# Fitting a minibinder to a thioredoxin domain

The target, a thioredoxin domain-containing protein, offered a site built largely from loops and short stretches of helix. Exposed peptide groups lay among aromatic, sulfur-containing and charged side chains, so a binder had to cover nonpolar surface while compensating polar groups for the water it displaced.

Target sequence: MGNRLIEFYGTECVHCREVDPLIEKLEKEEGVKITRLEVWHNSENAALMDKLDRDEKGQTFCGGVPFFYNEKTGKKLCGTTSYEKIKKWALGG

Starting minibinder, 63 residues: GFSRAEMEEIFRALIRELRRFKRENGTVDSETRDRILEEFRRYYGLDDEDYRRLKYHPYYWFR

Every structure and outcome here was computed rather than measured, by comparing predicted interfaces. Each design was built on the best one so far, called the reference, and judged against it.

## 1. Tyrosine in place of Arg63

Arg63, the binder's C-terminal residue, hydrogen-bonded to the backbone of target Phe61. Predicted affinity was compromised with tyrosine, and the swap was dropped. The variant could not be placed confidently on the target. A stiff phenol may have been unable to reach a carbonyl accessible to the long, flexible arginine.

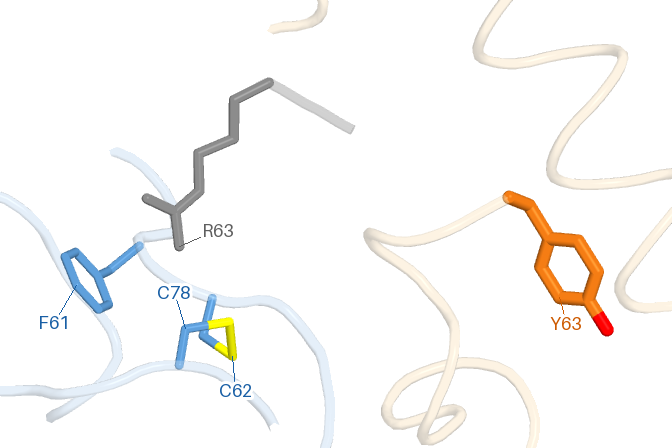
Tyrosine (orange) in place of Arg63 (gray), overlaid on the reference pose, with target Phe61, Cys62 and Cys78 in blue. The close-ups each come from a single predicted structure, whose polar contacts are dashed; the discussion ignores those that don't recur across predictions.

## 2. Methionine in place of Arg53

Arg53, in the binder's third helix, lay against target Trp40. Our model estimated that methionine left binding about the same, so the reference stood. Methionine also rested on Trp40, and binder Glu49 gained a hydrogen bond to target His41. The indole apparently needed a long side chain beside it more than a positive charge.

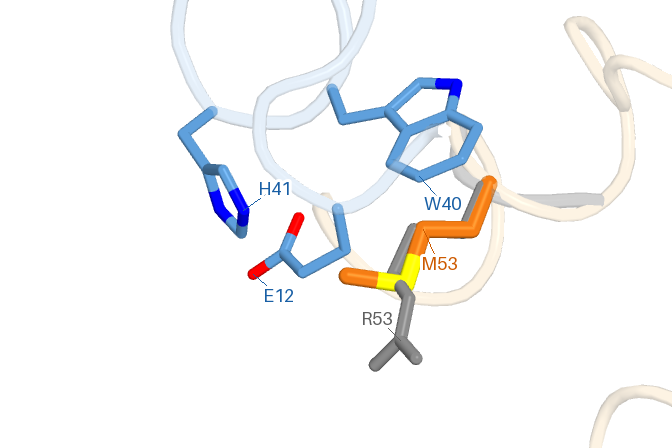
Methionine in place of Arg53, with target Glu12, Trp40 and His41.

## 3. Lysine in place of Glu49

Glu49, a turn earlier in the same helix, leaned on target His41. With lysine, the modelled association seemed to deteriorate, and glutamate was kept. Lysine still touched His41, so the contacts did not explain the loss. Reversing the charge near the binder's own Arg52 and Arg53 may have been unfavorable.

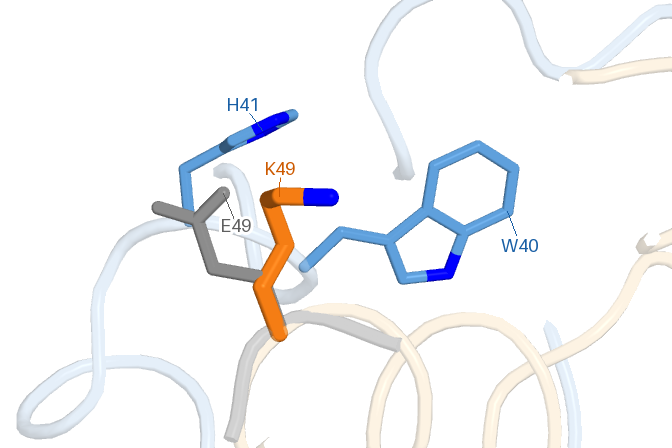
Lysine in place of Glu49, with target Trp40 and His41.

## 4. Threonine in place of Ser30, phenylalanine in place of Arg63

Ser30, in the binder's second helix, nestled against target Gln59 and hydrogen-bonded to both it and Thr60, while Arg63 bonded to the backbone of target Phe61. Predicted binding after the paired swaps was reduced, and neither was retained. No reliable pose emerged. An added methyl group could have crowded the serine's site, and phenylalanine's ring could not replace arginine's hydrogen bond, but this design did not separate the two effects.

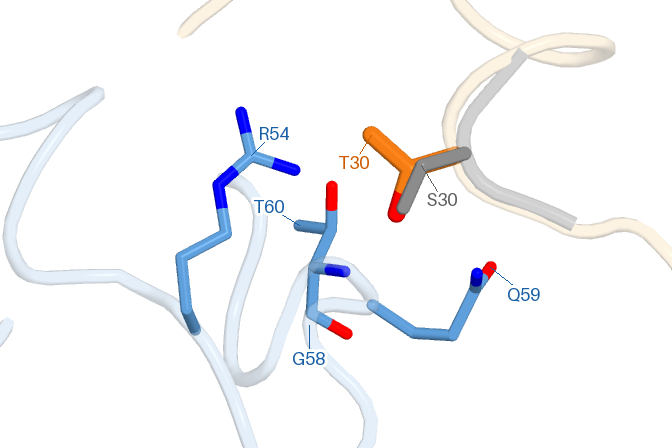
Threonine in place of Ser30, overlaid on the reference pose, with target Arg54, Gln59 and Thr60.

## 5. Phenylalanine in place of Arg63

Here only Arg63, the partner of the target's Phe61 backbone, was changed. Computed affinity was compromised, the binder's placement became uncertain, and arginine stayed. This swap was thus enough to cause a loss without Thr30, whose own effect remained unknown. Both aromatic replacements had fared poorly, suggesting that this terminus preferred a flexible, charged donor.

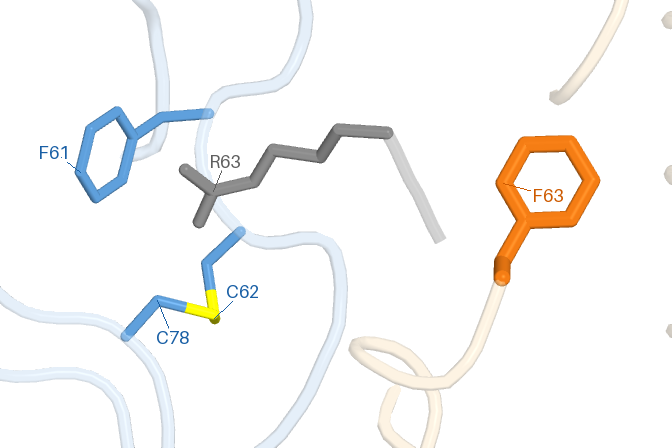
Phenylalanine in place of Arg63, overlaid on the reference pose, with target Phe61, Cys62 and Cys78.

## 6. Isoleucine in place of Tyr60

Tyr60, in the binder's C-terminal loop, only grazed target His15. The model estimated that isoleucine did not appreciably change binding, and it was not adopted. Isoleucine settled against target Cys62, Gly64 and Cys78, while binder Phe62 met target Gly63. The added packing brought no net gain, for reasons the contacts did not reveal.

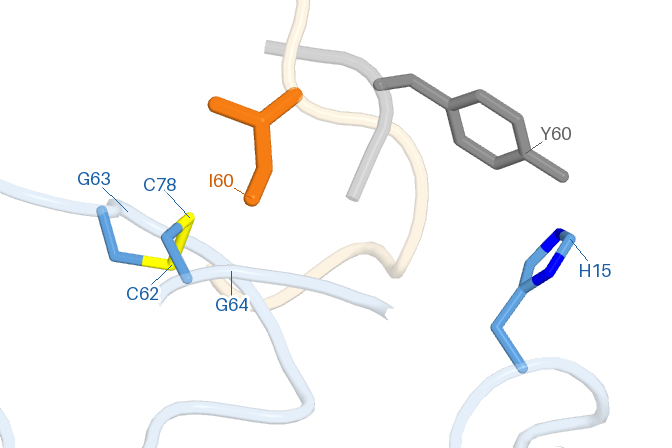
Isoleucine in place of Tyr60, with target His15, Cys62, Gly64 and Cys78.

## 7. Proline in place of Arg33

Arg33 reached from the binder's second helix to hydrogen-bond with the backbone of target Gly63. With proline, the predicted association seemed to deteriorate sharply, and the swap was discarded. No dependable complex was obtained. Proline removed the side-chain donor and also lacked the amide hydrogen that a helix uses, so the damage may have extended to the fold.

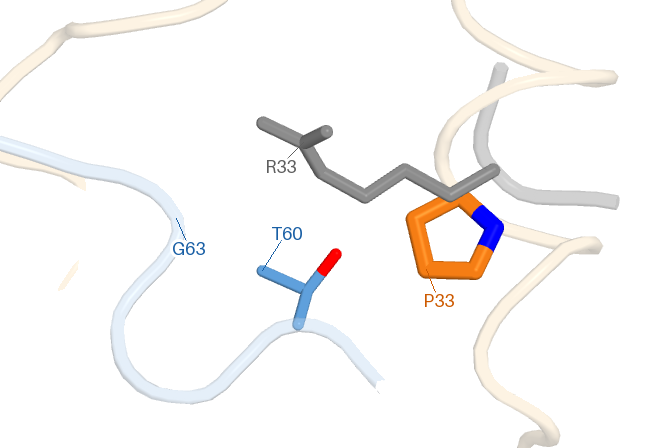
Proline in place of Arg33, with target Thr60 and Gly63.

## 8. Phenylalanine in place of Tyr56

Tyr56, just beyond the binder's third helix, set its ring against target Val39, Ala46 and Met49. Its hydroxyl bonded to target Asp50 and the Ala46 backbone, and its own backbone to target Trp40. Predicted binding after the swap was improved, and this design became the reference.

Phe56 kept the ring packing and the backbone bond, although the hydroxyl's bonds vanished and binder Pro58 lost contact with target Cys13. A partly buried hydroxyl must repay the cost of leaving water, and this one probably had not.

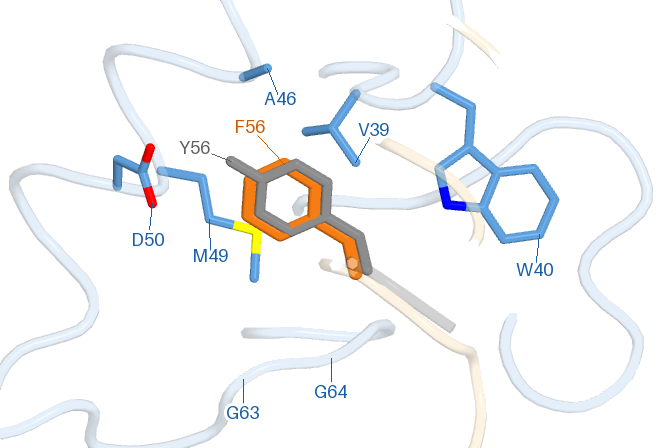
Phenylalanine in place of Tyr56, with target Val39, Trp40, Ala46, Met49 and Asp50.

## 9. Serine in place of Lys55

Lys55, at the end of the binder's third helix, formed a salt bridge with target Asp50. Expected affinity was severely compromised with serine, so lysine remained. The model found no convincing pose. Short and neutral, serine presumably could neither reach the carboxylate nor balance its charge.

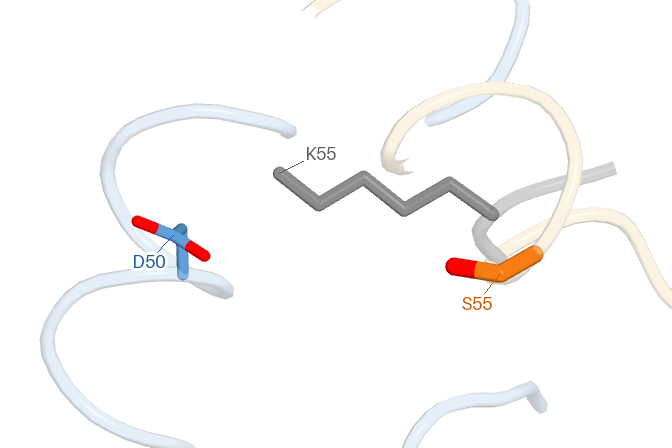
Serine in place of Lys55, with target Asp50.

## 10. Tyrosine in place of Arg52

From the same helix, Arg52 hydrogen-bonded to the backbone of target Val39 and Trp40 and lay along Trp40 and Ser43. Our model estimated that tyrosine greatly diminished binding, and the swap was rejected. The bound arrangement was left unresolved. A guanidinium group can donate to neighboring carbonyls at once, a geometry that a phenol was unlikely to reproduce.

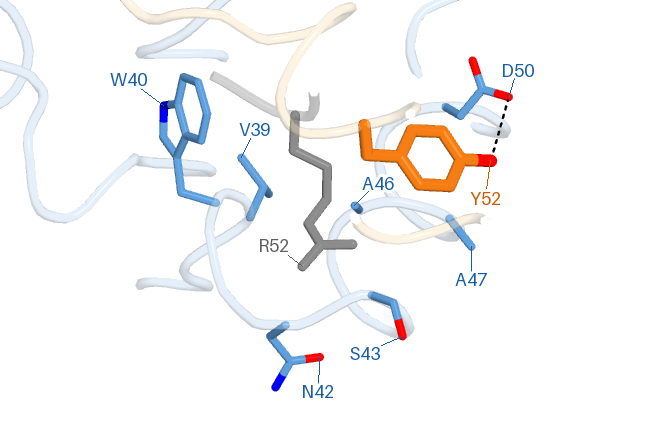
Tyrosine in place of Arg52, with target Val39, Trp40, Ser43 and Ala46.

## 11. Threonine in place of Phe56

The binder's Phe56 covered the nonpolar patch formed by target Val39, Ala46 and Met49. With threonine, the computed association seemed to deteriorate badly, and phenylalanine was kept. There was no trustworthy pose to inspect, but a small, branched, partly polar side chain probably left much of that patch uncovered.

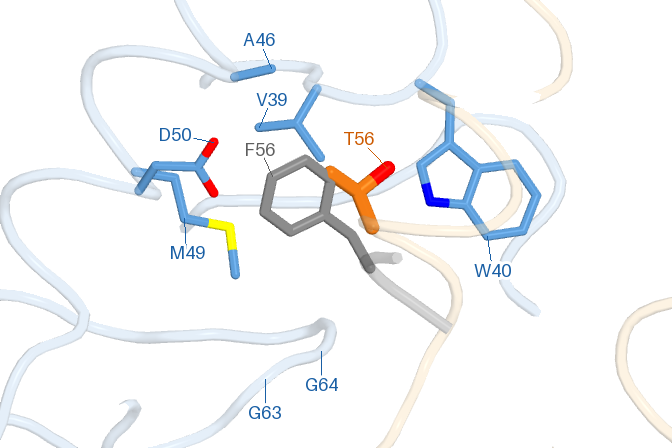
Threonine in place of Phe56, with target Val39, Trp40, Ala46 and Met49.

## 12. Asparagine in place of Arg53

In the current reference, binder Arg53 rested on target Trp40 and also hydrogen-bonded to His41. Predicted binding after the swap was much reduced, and the reference was unchanged. The variant had no well-defined position on the target. Since methionine had been tolerated earlier, asparagine's shortness and polarity were likelier causes than the missing charge.

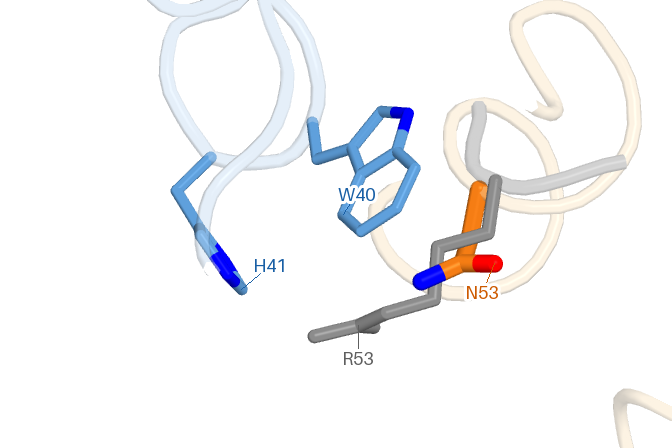
Asparagine in place of Arg53, with target Trp40 and His41.

## 13. Glutamate in place of Arg52, lysine in place of Arg53

Both binder arginines touched target Trp40, with Arg52 bonding to the target backbone at Val39 and Trp40, and Arg53 to target His41. Modelled affinity was heavily compromised, no credible pose was found, and both swaps were dropped. Glutamate would have presented a negative charge to carbonyl oxygens that needed donors. That made it the likelier cause, although lysine's share was not isolated.

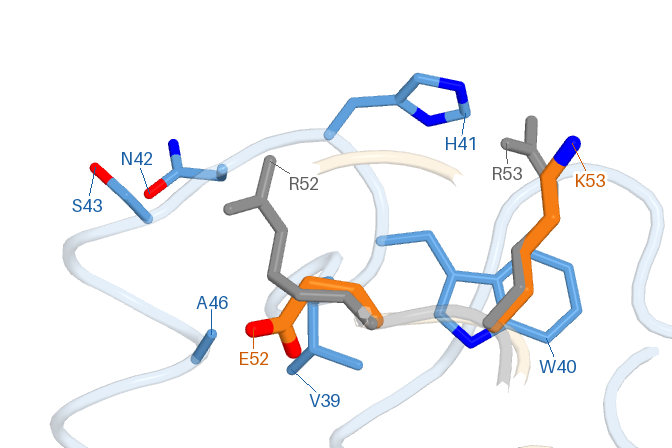
Glutamate and lysine in place of Arg52 and Arg53, overlaid on the reference pose, with target Val39, Trp40, His41 and Ser43.

## 14. Aspartate in place of Glu49, serine in place of His57

Binder Glu49 touched target His41, while His57, in the binder's loop, paired backbone to backbone with target Val65. The model estimated that binding was essentially unchanged, and neither swap was carried forward. Both contacts survived, and binder Phe62 came to lie against target Cys62. The tolerance made chemical sense, as aspartate preserved the charge and serine could supply the same main-chain bond as histidine.

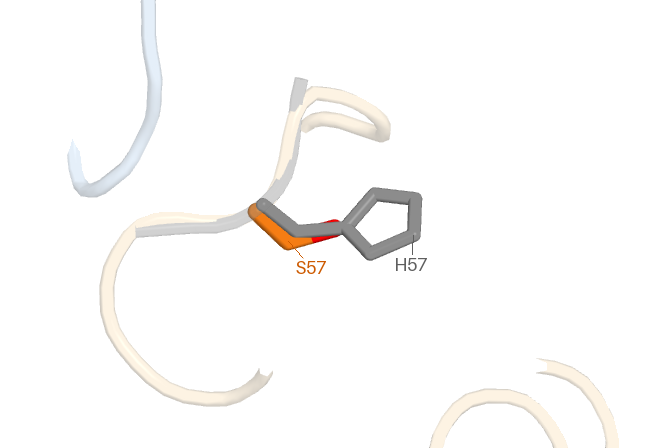
Serine in place of His57, with no target residue near enough to be drawn.

## 15. Isoleucine in place of Arg53

This swap again replaced the arginine that contacted target Trp40 and His41. With isoleucine, the predicted association seemed to deteriorate steeply, so arginine stayed. Isoleucine still touched Trp40, but the His41 bond was gone, as was the bond from binder Arg52 to the backbone of target Val39. Nonpolar contact alone was evidently insufficient. Branching close to the backbone may have fitted the indole less well than the slender chains of arginine and methionine.

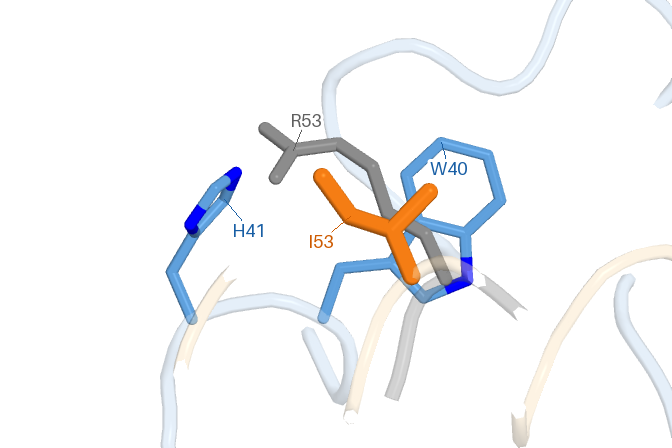
Isoleucine in place of Arg53, with target Trp40 and His41.

## 16. Tyrosine in place of Pro58

Pro58, in the binder's loop, sat against target His15 and Trp40. Computed binding after the swap was greatly reduced, and tyrosine was set aside. The complex could not be modelled with confidence. A broad, rigid ring may have been hard to accommodate beside those two target rings.

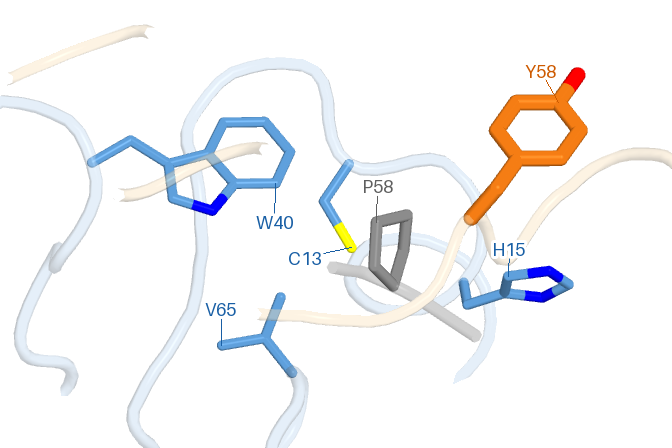
Tyrosine in place of Pro58, overlaid on the reference pose, with target Cys13, His15, Trp40 and Val65.

## 17. Asparagine in place of Phe56

The ring of binder Phe56 lay on target Val39, Ala46 and Met49. Predicted affinity was severely compromised with asparagine, and the reference stood. No secure pose emerged. Together with the threonine and tyrosine results, this suggested that the patch preferred a large side chain free of polar groups.

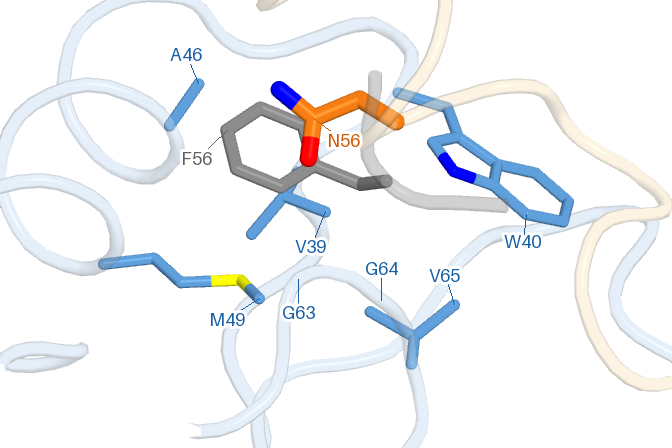
Asparagine in place of Phe56, with target Val39, Trp40, Ala46 and Met49.

## 18. Methionine in place of Arg53, arginine in place of Pro58

Binder Arg53 contacted target Trp40 and His41, and binder Pro58 contacted target His15 and Trp40. Our model estimated that the pair boosted binding, and the design became the reference.

Met53 lay on Trp40 without bonding to His41, and Arg58 lay on His15 alone. Binder Arg63 gained a hydrogen bond to the backbone of target Thr60, while binder Arg52 lost its bond to target Val39. Isoleucine at position 53 had lost the same bonds, which pointed again to shape as its problem. Arginine's flexibility may have let it fit at position 58 where tyrosine had not. Methionine had been neutral alone, but on an earlier reference, so neither swap could take sole credit.

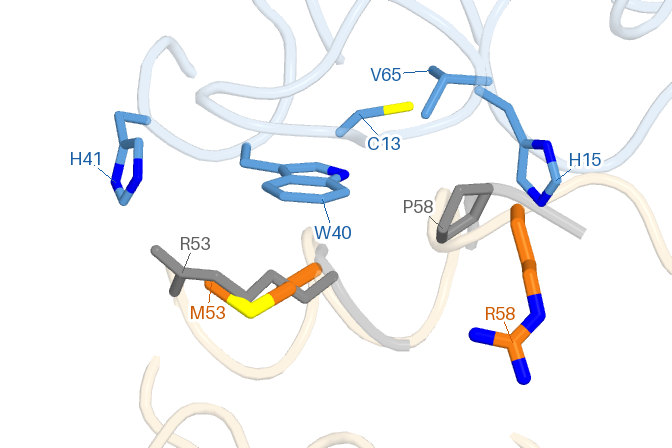
Methionine in place of Arg53 and arginine in place of Pro58, with target His15, Trp40 and His41.

## 19. Glutamate in place of Trp61

Trp61, in the binder's C-terminal loop, made no persistent contact with the target. Predicted binding after the swap was improved, and glutamate was carried into the reference. Glu61 merely brushed target His15, too little to explain the gain. Removing an unused hydrophobic ring, or placing a negative charge near binder Arg58 and Arg63, may have favored the loop's bound shape.

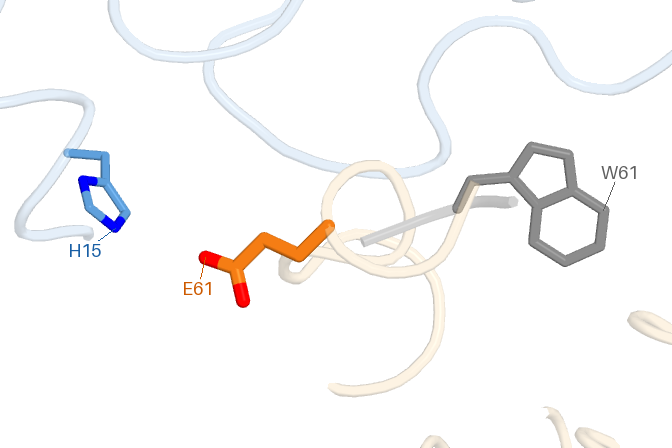
Glutamate in place of Trp61, with the earlier binder overlaid on the new pose beside target His15.

## What the target favored

The best design overall came from the nineteenth trial: GFSRAEMEEIFRALIRELRRFKRENGTVDSETRDRILEEFRRYYGLDDEDYRMLKFHRYYEFR

It carried Met53, Phe56, Arg58 and Glu61, had a confidently modelled interface, and was predicted to bind far better than the starting design.

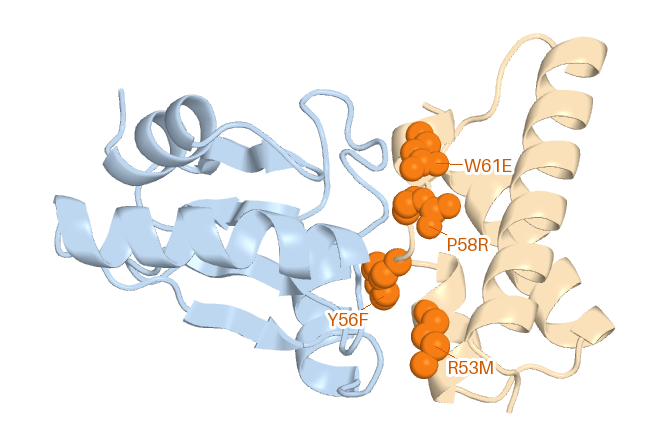
The whole final complex, with the target pale blue, the binder pale orange and the side chains changed from the start as orange spheres.

The predictions favored an interface centered on the binder's third helix and the loop after it. Position 56 did best with a nonpolar aromatic ring against target Val39, Ala46 and Met49. Arginine suited position 52, donating to the backbone of target Trp40, and a long, unbranched chain suited position 53, beside the indole. Lysine at 55 paired with target Asp50, and an acidic residue was preferred at 49, near target His41. Arginine at 58, against target His15, was favored in company with Met53, and glutamate was preferred to tryptophan at 61.

Hydrogen bonds, many involving the main chain, completed the modelled interface. Binder Ser30 held target Gln59 and Thr60, while the backbones of binder Phe56 and His57 paired with target Val65. Binder Tyr59 and Tyr60 paired with target Gly63 and Cys62, respectively, and packed against the surrounding surface.

The predictions disfavored small polar residues at binder positions 53, 55 and 56, isoleucine at 53, tyrosine at 52 or 58, and lysine at 49. They also argued against proline at 33 and aromatic rings at 63, although neither position was among the final interface contacts.